# Nanobody design against a PRP5/DDX46/KHDC4 KH domain-containing protein

The target, an ATP-dependent RNA helicase PRP5/DDX46/KHDC4 KH domain-containing protein from the 50 kb inversion clade, possibly a single domain of it: MGEHYEGELEINDFPLNARWKVTHKETLGPISEWTGAAITTRGQFFPSGKVPGPGDRKLYLFIQGPTEQSVNRAKAELKRVLEDITNPN

The starting nanobody binder, numbered sequentially rather than by an antibody scheme: QVQLQESGGGLVQAGGSLRLSCAASGTIGIILNMGWYRQAPGKERELVAGITRRGRTRYADSVKGRFTISRDNAKNTVYLQMNSLKPEDTAVYYCAVIVLLDEPPNETQFYWGQGTQVTVSS

Computed backbone of the complex, before any changes:
Amino acid sequence: MGEHYEGELEINDFPLNARWKVTHKETLGPISEWTGAAITTRGQFFPSGKVPGPGDRKLYLFIQGPTEQSVNRAKAELKRVLEDITNPN
Amino acid sequence: QVQLQESGGGLVQAGGSLRLSCAASGTIGIILNMGWYRQAPGKERELVAGITRRGRTRYADSVKGRFTISRDNAKNTVYLQMNSLKPEDTAVYYCAVIVLLDEPPNETQFYWGQGTQVTVSS
């Protein structure tokens, strides 16, 4: 059993402004403070039509927390931010 | 890069009190959230209490009115005052912190301690 919980949220295929927003302190800080989960960026960006090589991964957010709920809450908040920017109306 | 040192655990009779402390040291960014979690044998880990940088607190229902969380930002230390202890409070208590690294690309990181045993005898 690990000592913490983990989650991932792929962000590679979101628009640049959405990807920027969820990797910036004005978004990460409040979400982490409220949920108790940590958020880091992993992988690398691959433009449309490019495929990651062996051992590489498309850009994603890695989420860690002391409980499953902390991770799930943070993931939900990050999804909301991405969706709001991508589909603003 | 952040080390957490917990102290204050031990054995106490039901109805007694303990005060846990946790000091953060090392190369630290901005500490956003500090909190206490606990895990009893055979149970899932649960939030006991949390406190934000601005001092907003939250508590598990099972400890409200009995436990008080506080922090000293100058010392990077969080405290848990545990009063009216019950046998069901017996668990390993873990300190945890969320740190913001303000260097781009931004990220938050969580750290937590090795835990301190609290045992409440009936």

All structures here were predicted, and every binding outcome was inferred from them, never measured.

1. The first design combined R53I and L100I. The binder's Arg53, in CDR2, had hydrogen-bonded through its backbone to the target's Glu33, while Leu100, in CDR3, lay against the target's Lys25. Relative to the start, predicted affinity fell sharply. Ile53 only grazed Glu33. Ile100 still reached Lys25, but the binder's Asp102 and Asn106 lost some of their hold on it. Either replacement could have been responsible, and neither was kept.

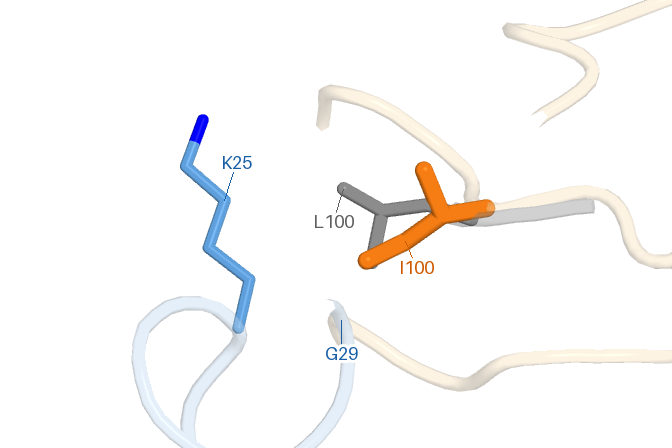
L100I near the target's Lys25 and Gly29, with the old side chain in gray, the new one in orange and target residues in blue. Throughout, dashed lines are the polar contacts of just the one model drawn; the description keeps to bonds found in a majority of the models.

2. I98V and N106G both altered CDR3. Ile98 had covered the target's Ser32, Gly36, Ala37 and Ala38, and Asn106 had rested on His24 and Lys25, hydrogen-bonding to the lysine's backbone. According to the prediction, the binder held the target about as well as before. Val98 reached just Gly36 and Ala37, and the loop largely let go of Lys25. A new hydrogen bond from the binder's Glu107 to the target's Thr41 backbone may have compensated. The start remained the best design so far.

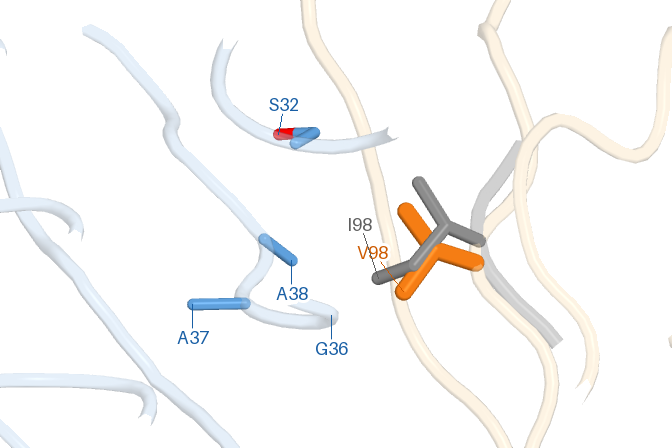
I98V beside the target's Ser32, Gly36, Ala37 and Ala38.

3. T52L replaced a CDR2 threonine that sat against the target's Glu33. The computed outcome was essentially no change in binding. Leu52 kept that contact and extended to the target's Trp34, so there seemed to be room for a larger side chain but little reward for it. Thr52 stayed.

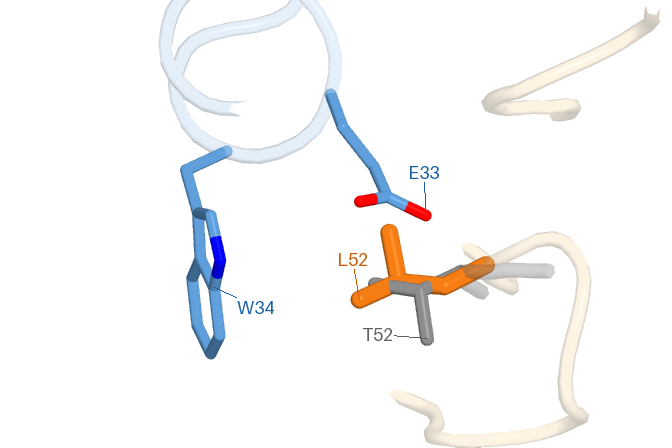
T52L beside the target's Glu33 and Trp34.

4. T52D and F110E introduced carboxylates where the binder's Thr52 had touched the target's Glu33 and Phe110, in CDR3, had touched Gly65. Against the best design so far, the pair greatly lowered predicted affinity, and the binder could not be placed reliably. Asp52 may have repelled Glu33, or Glu110 may have put charge where a ring had been sheltered. Both were dropped.

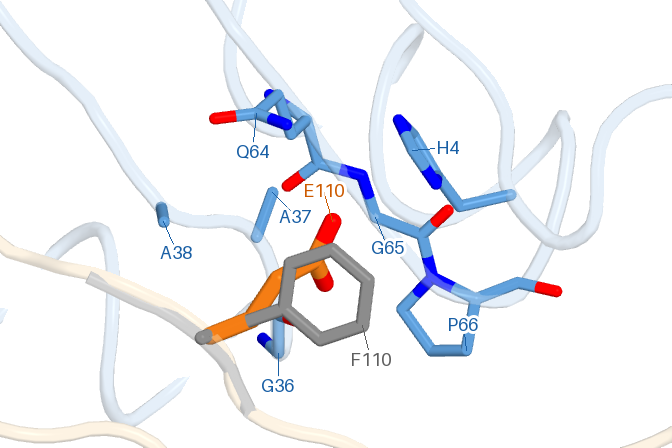
F110E overlaid on the earlier design's pose, near the target's His4, Ala38, Gln64, Gly65 and Pro66.

5. D102L removed a CDR3 aspartate that had leaned on the target's Lys25 and formed a salt bridge with it. The modelled binder was worse at holding the target. Leu102 found no lasting contact, and the binder's Leu100 and Asn106 also lost contacts around Lys25 and His24. The aspartate probably helped position this stretch of loop, and it was retained.

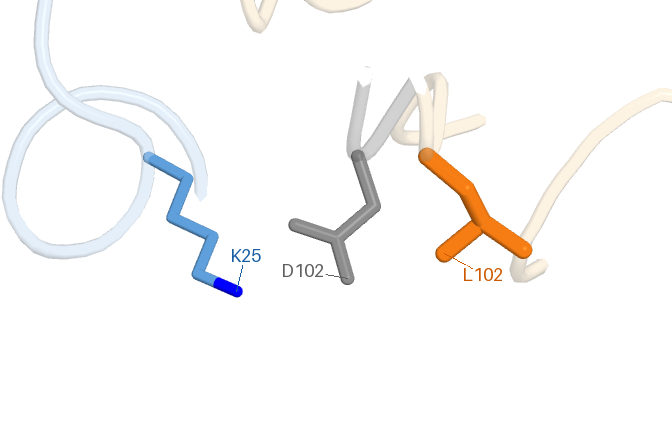
D102L and the target's Lys25.

6. R53N came with N106R. The binder's Arg53 had made its backbone hydrogen bond to the target's Glu33, and Asn106 had engaged His24 and Lys25. The result was a steep decline in predicted binding. Asn53 scarcely met Glu33, while Arg106 brought positive charge up to Lys25, which lost its salt bridge to the binder's Asp102. Repulsion was a plausible cause, though it could not be separated from the loss of Arg53. Neither was adopted.

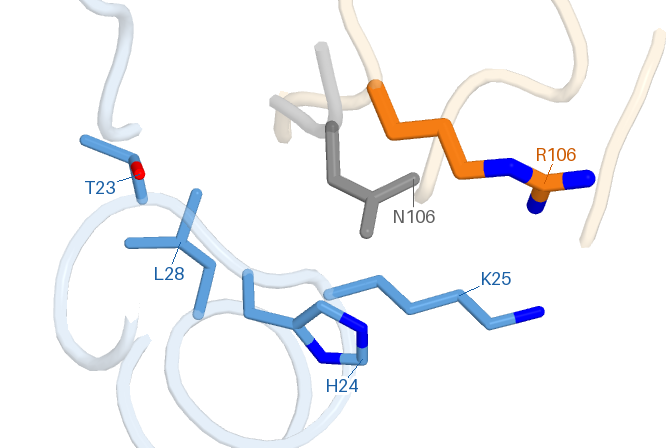
N106R beside the target's Thr23, His24, Lys25 and Leu28.

7. I98Y put an aromatic ring in place of the isoleucine lying over the target's Ser32 and Gly36 through Ala38. Compared with the best design so far, expected affinity dropped heavily, and no dependable binding arrangement emerged. Such small target residues let the binder approach closely, probably too closely to accommodate tyrosine. Ile98 stayed.

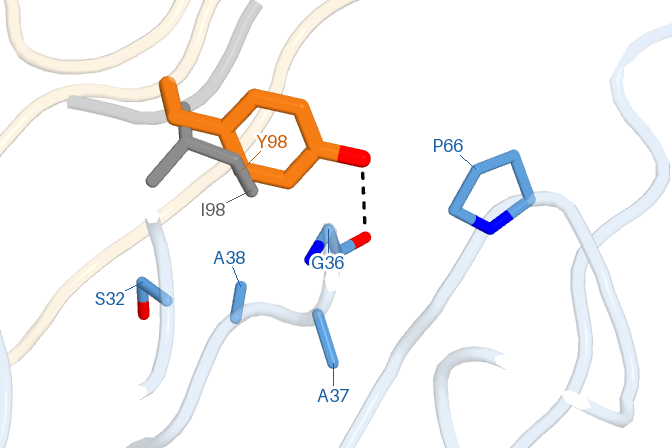
I98Y with the target's Ser32, Gly36, Ala37, Ala38 and Pro66.

8. N106G was now made alone, removing the side chain that had rested on the target's His24 and Lys25. By the prediction, the binder held the target less well. Gly106 merely brushed Lys25 and Leu28, and the binder's Leu100 and Asp102 came away from Lys25. New contacts between its Glu107 and the target's Thr41 evidently did not make up the loss. This suggested that Val98 had offset the glycine in design 2, although its contacts did not show how. Asn106 remained.

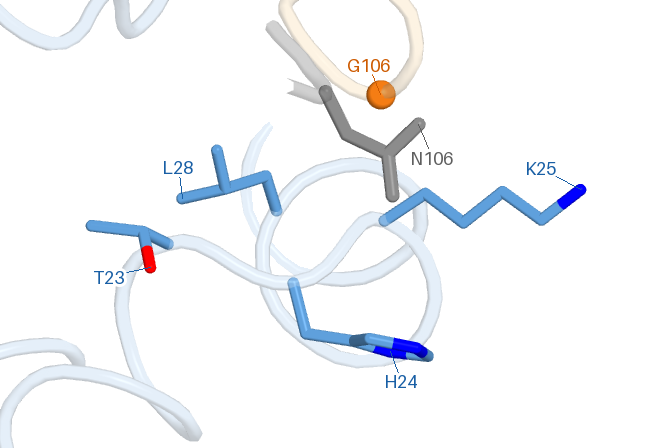
N106G beside the target's Thr23, His24, Lys25 and Leu28.

9. R58K was paired with I98L. Arg58, in CDR2, had hydrogen-bonded to the backbone of the target's Trp34 while sitting near its positively charged Arg73, and Ile98 had covered Ser32 and Gly36 through Ala38. Predicted binding improved. Lys58 made no persistent contact, Leu98 covered the same patch as isoleucine, and the binder's Arg53 gained a salt bridge to the target's Glu33. Less repulsion from Arg73, a better fit for leucine, or both could have outweighed the few contacts lost elsewhere. This became the best design so far, and both replacements were carried forward.

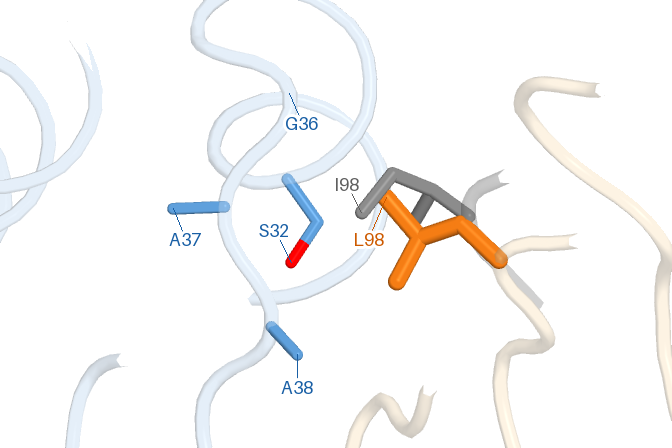
I98L over the target's Ser32, Gly36, Ala37 and Ala38.

10. Q109T shortened a CDR3 glutamine that lay against the target's Thr40. With the new best design as the baseline, computed affinity stayed about level. Thr109 left Thr40 and only skimmed Ala38, suggesting that the glutamine's contact had contributed little. The replacement was not kept.

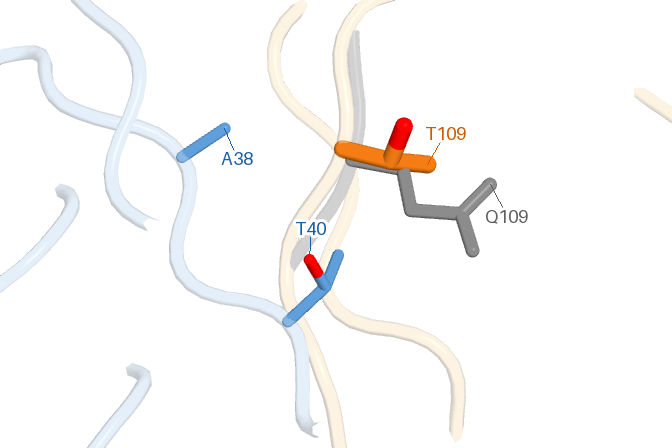
Q109T near the target's Ala38 and Thr40.

11. N106F replaced an asparagine that, in the best design so far, touched the target's His24 and Lys25 and hydrogen-bonded to the backbones of Thr23 and Lys25. The prediction made the binder better at holding the target. Phe106 lay against His24 and Lys25 without those hydrogen bonds, and the salt bridge from the binder's Asp102 disappeared too. A broad ring against the histidine and the lysine's hydrocarbon stem was probably worth more than these polar interactions. Phe106 joined Lys58 and Leu98 in the new best design.

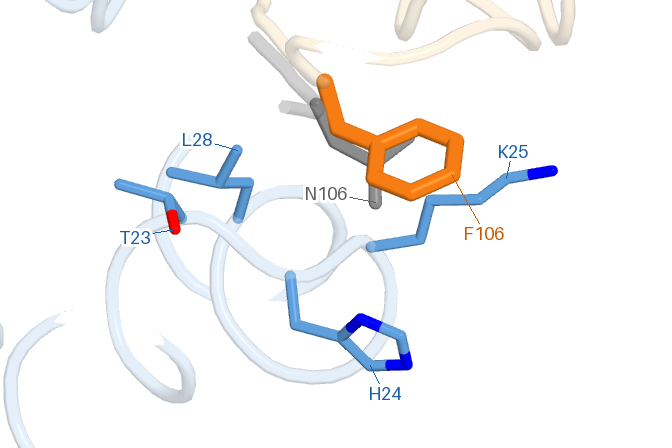
N106F beside the target's Thr23, His24, Lys25 and Leu28.

12. R56D and L100V changed a CDR2 arginine that just brushed the target's Trp34 and the CDR3 leucine resting on Lys25. The modelled outcome was a decline in binding. Asp56 had no stable partner, whereas Val100 touched both Lys25 and Gly29, and the binder's Leu32 picked up the target's Glu33. These contacts did not explain the decline or single out either replacement. Both were discarded.

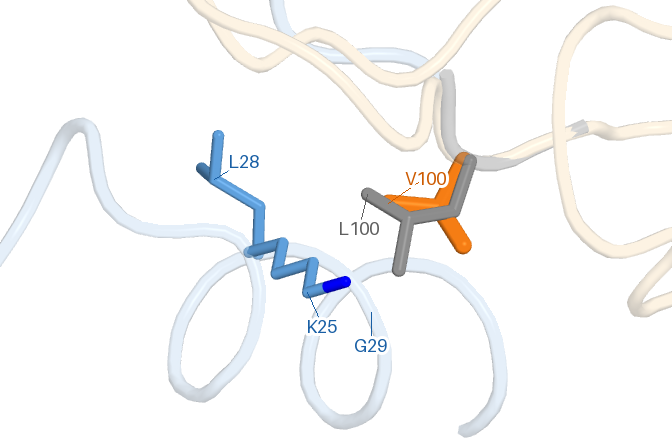
L100V beside the target's Lys25, Leu28 and Gly29.

13. L98D and F106L altered the binder's leucine over the target's Ser32 and Gly36 through Ala38, and its phenylalanine on His24 and Lys25. Predicted affinity fell far below that of the best design so far, with no convincing placement of the binder. Burying a carboxylate against glycine and alanines would likely be costly, but the loss of the ring at 106 may also have mattered. Neither was kept.

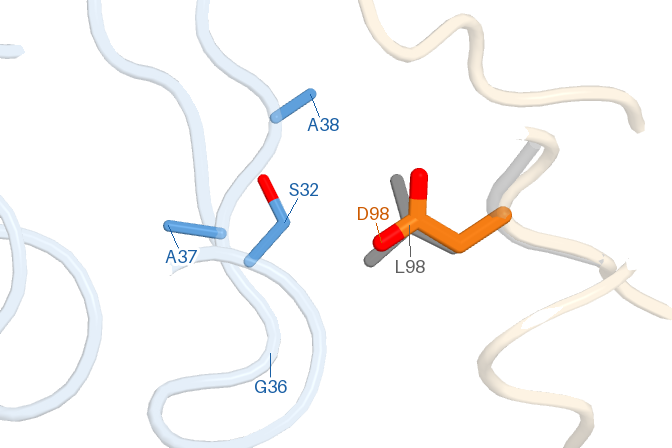
L98D overlaid on the earlier design's pose, with the target's Ser32, Gly36, Ala37 and Ala38.

14. F106T and F110S exchanged CDR3 rings for small polar side chains. Phe106 had lain on the target's His24 and Lys25, and Phe110 by now lay on Glu3 and Ala38. The binder was predicted to hold the target much less well, and its position became uncertain. Losing so much nonpolar surface was the likely cause, though each ring's share was unknown. Both phenylalanines stayed.

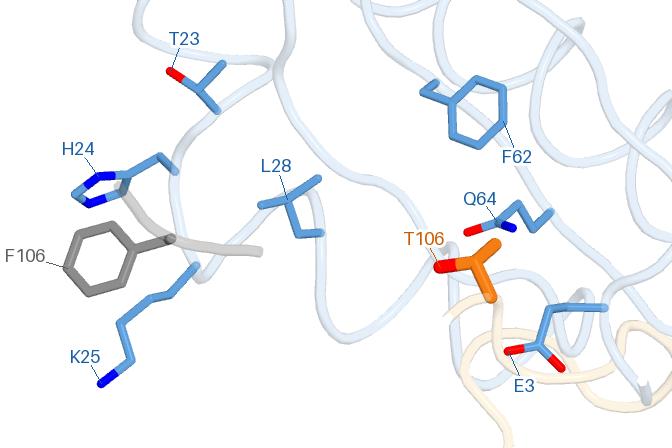
F106T overlaid on the earlier design's pose, near the target's Thr23, His24, Lys25 and Leu28.

15. L32Y enlarged a CDR1 leucine that sat on the target's Gly29. The computed result was weaker binding. Tyr32 touched Gly29 and Glu33, and the binder's Arg54 gained a backbone hydrogen bond to that glutamate, but Arg53 lost its packing and salt bridge there. The ring seemed to have displaced a more useful partner from Glu33, and Leu32 was retained.

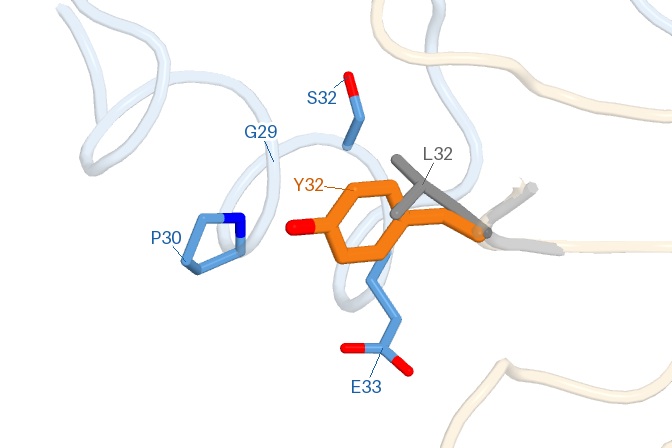
L32Y beside the target's Gly29, Pro30, Ser32 and Glu33.

16. R53Y came with L98F. The binder's Arg53 had held the target's Glu33 through packing, a backbone hydrogen bond and a salt bridge, and Leu98 had covered Ser32 and Gly36 through Ala38. Against the best design so far, predicted affinity was far lower. Tyr53 hardly reached Glu33, and Phe98 left Ser32 and Ala38 while reaching Pro66. The binder's Asn33 also lost its hydrogen bond to the Glu33 backbone. Lost charge pairing and added bulk could both have contributed, and neither replacement was kept.

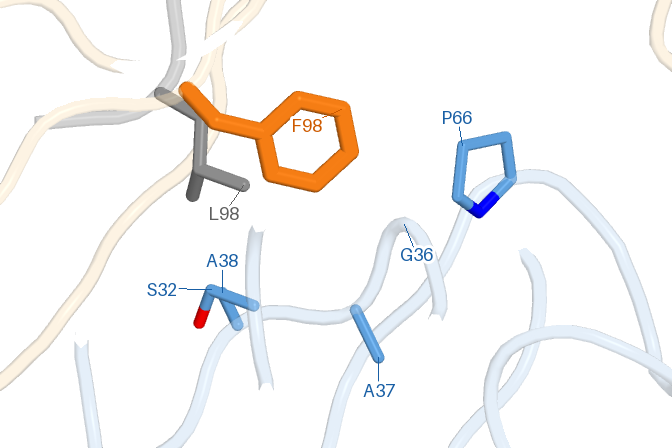
L98F, made together with R53Y, beside the target's Ser32, Gly36, Ala37, Ala38 and Pro66.

17. L98F was then made alone, at the same leucine over the target's Ser32 and Gly36 through Ala38. According to the prediction, the binder was worse at holding the target. Phe98 again lay on Gly36, Ala37 and Pro66, and the binder's Asn33 and Arg53 loosened from the target's Glu33. As with tyrosine, the ring appeared too bulky here. The decline was smaller than in design 16, implying that R53Y had done additional harm there. Leu98 stayed.

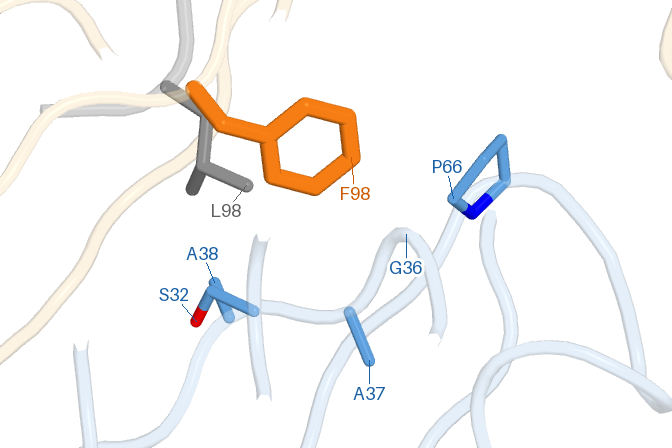
L98F alone, beside the target's Ser32, Gly36, Ala37, Ala38 and Pro66.

18. L98I restored isoleucine over the target's Ser32 and Gly36 through Ala38, while T108V removed a CDR3 hydroxyl. Thr108 had nestled against the target's Leu28 and Ser32, hydrogen-bonding to Ser32 and, through both side chain and backbone, to the backbone of Ile39. Predicted binding declined greatly. Val108 kept the packing and the backbone pairing but lost the other hydrogen bonds, and Ile98 touched only Gly36. Since isoleucine had been workable in the starting design, the missing hydroxyl was the stronger suspect, though it was not tested alone. Both were dropped.

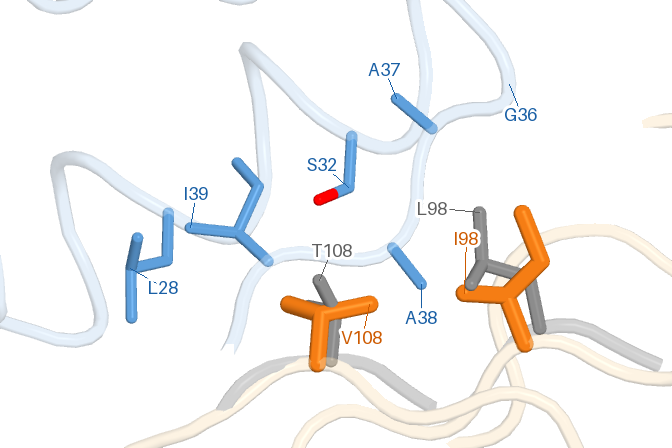
T108V and L98I with the target's Leu28, Ser32, Gly36, Ala37, Ala38 and Ile39.

19. L100F put a ring in place of the CDR3 leucine resting on the target's Lys25. Relative to the best design so far, expected affinity fell steeply. Phe100 touched Lys25 and Gly29, and the binder's Asp102 regained its salt bridge, but Thr52 and Arg53 lost contacts with the target's Glu33. The larger side chain may have levered CDR2 away from the helix. Leu100 was kept.

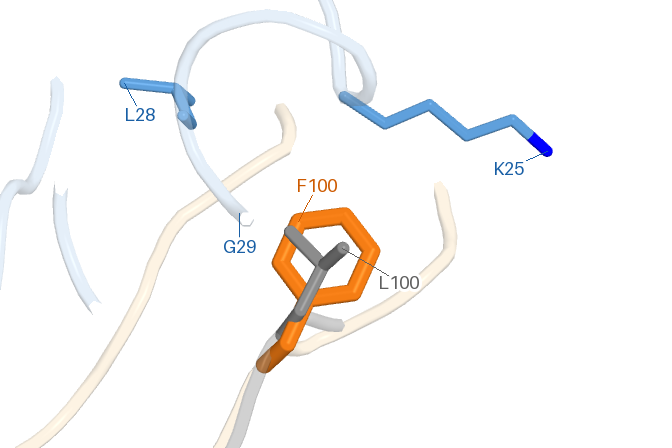
L100F beside the target's Lys25, Leu28 and Gly29.

The best design overall was design 11, carrying R58K, I98L and N106F. It had a confidently modelled interface and was predicted to bind far better than the start.

Its sequence: QVQLQESGGGLVQAGGSLRLSCAASGTIGIILNMGWYRQAPGKERELVAGITRRGRTKYADSVKGRFTISRDNAKNTVYLQMNSLKPEDTAVYYCAVLVLLDEPPFETQFYWGQGTQVTVSS

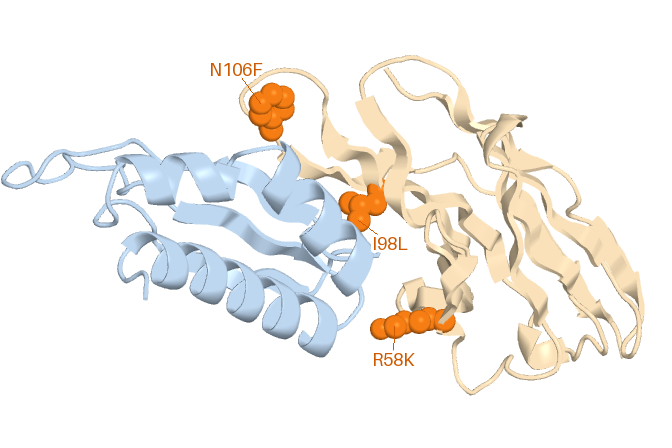
The final complex, with the target in pale blue, the binder in pale orange and the side chains that differ from the start as orange spheres.

The predictions favored a binder that gripped the target's helical surface from Lys25 to Glu33 and the neighboring strand at Ala38 through Thr41, mostly with CDR3. Over the small residues around Gly36, binder position 98 called for a medium aliphatic side chain, leucine in the best design. Position 106 favored phenylalanine against the target's His24 and Lys25. Threonine at 108 suited the target's Ser32 and Ile39, and the binder's Phe110 covered the target's Glu3 and Ala38, although neither binder position was varied alone.

The target's Glu33 was the other focus, held by the binder's Asn33, Thr52 and Arg53, and every design that replaced Arg53 fared much worse in the predictions, always alongside another replacement. Leucine was preferred to an aromatic ring at binder positions 32 and 100, and aspartate to leucine at 102, even though its salt bridge proved dispensable. Lys58 was favored only in company with Leu98, while positions 52 and 109 tolerated some change.

The predictions argued against rings at 32, 98 and 100 and against glycine alone at 106. Less certainly, they also disfavored acidic side chains at 52, 98 or 110 and positive charge beside the target's Lys25. An added contact did not pay when it came at the expense of the hold on the target's Glu33.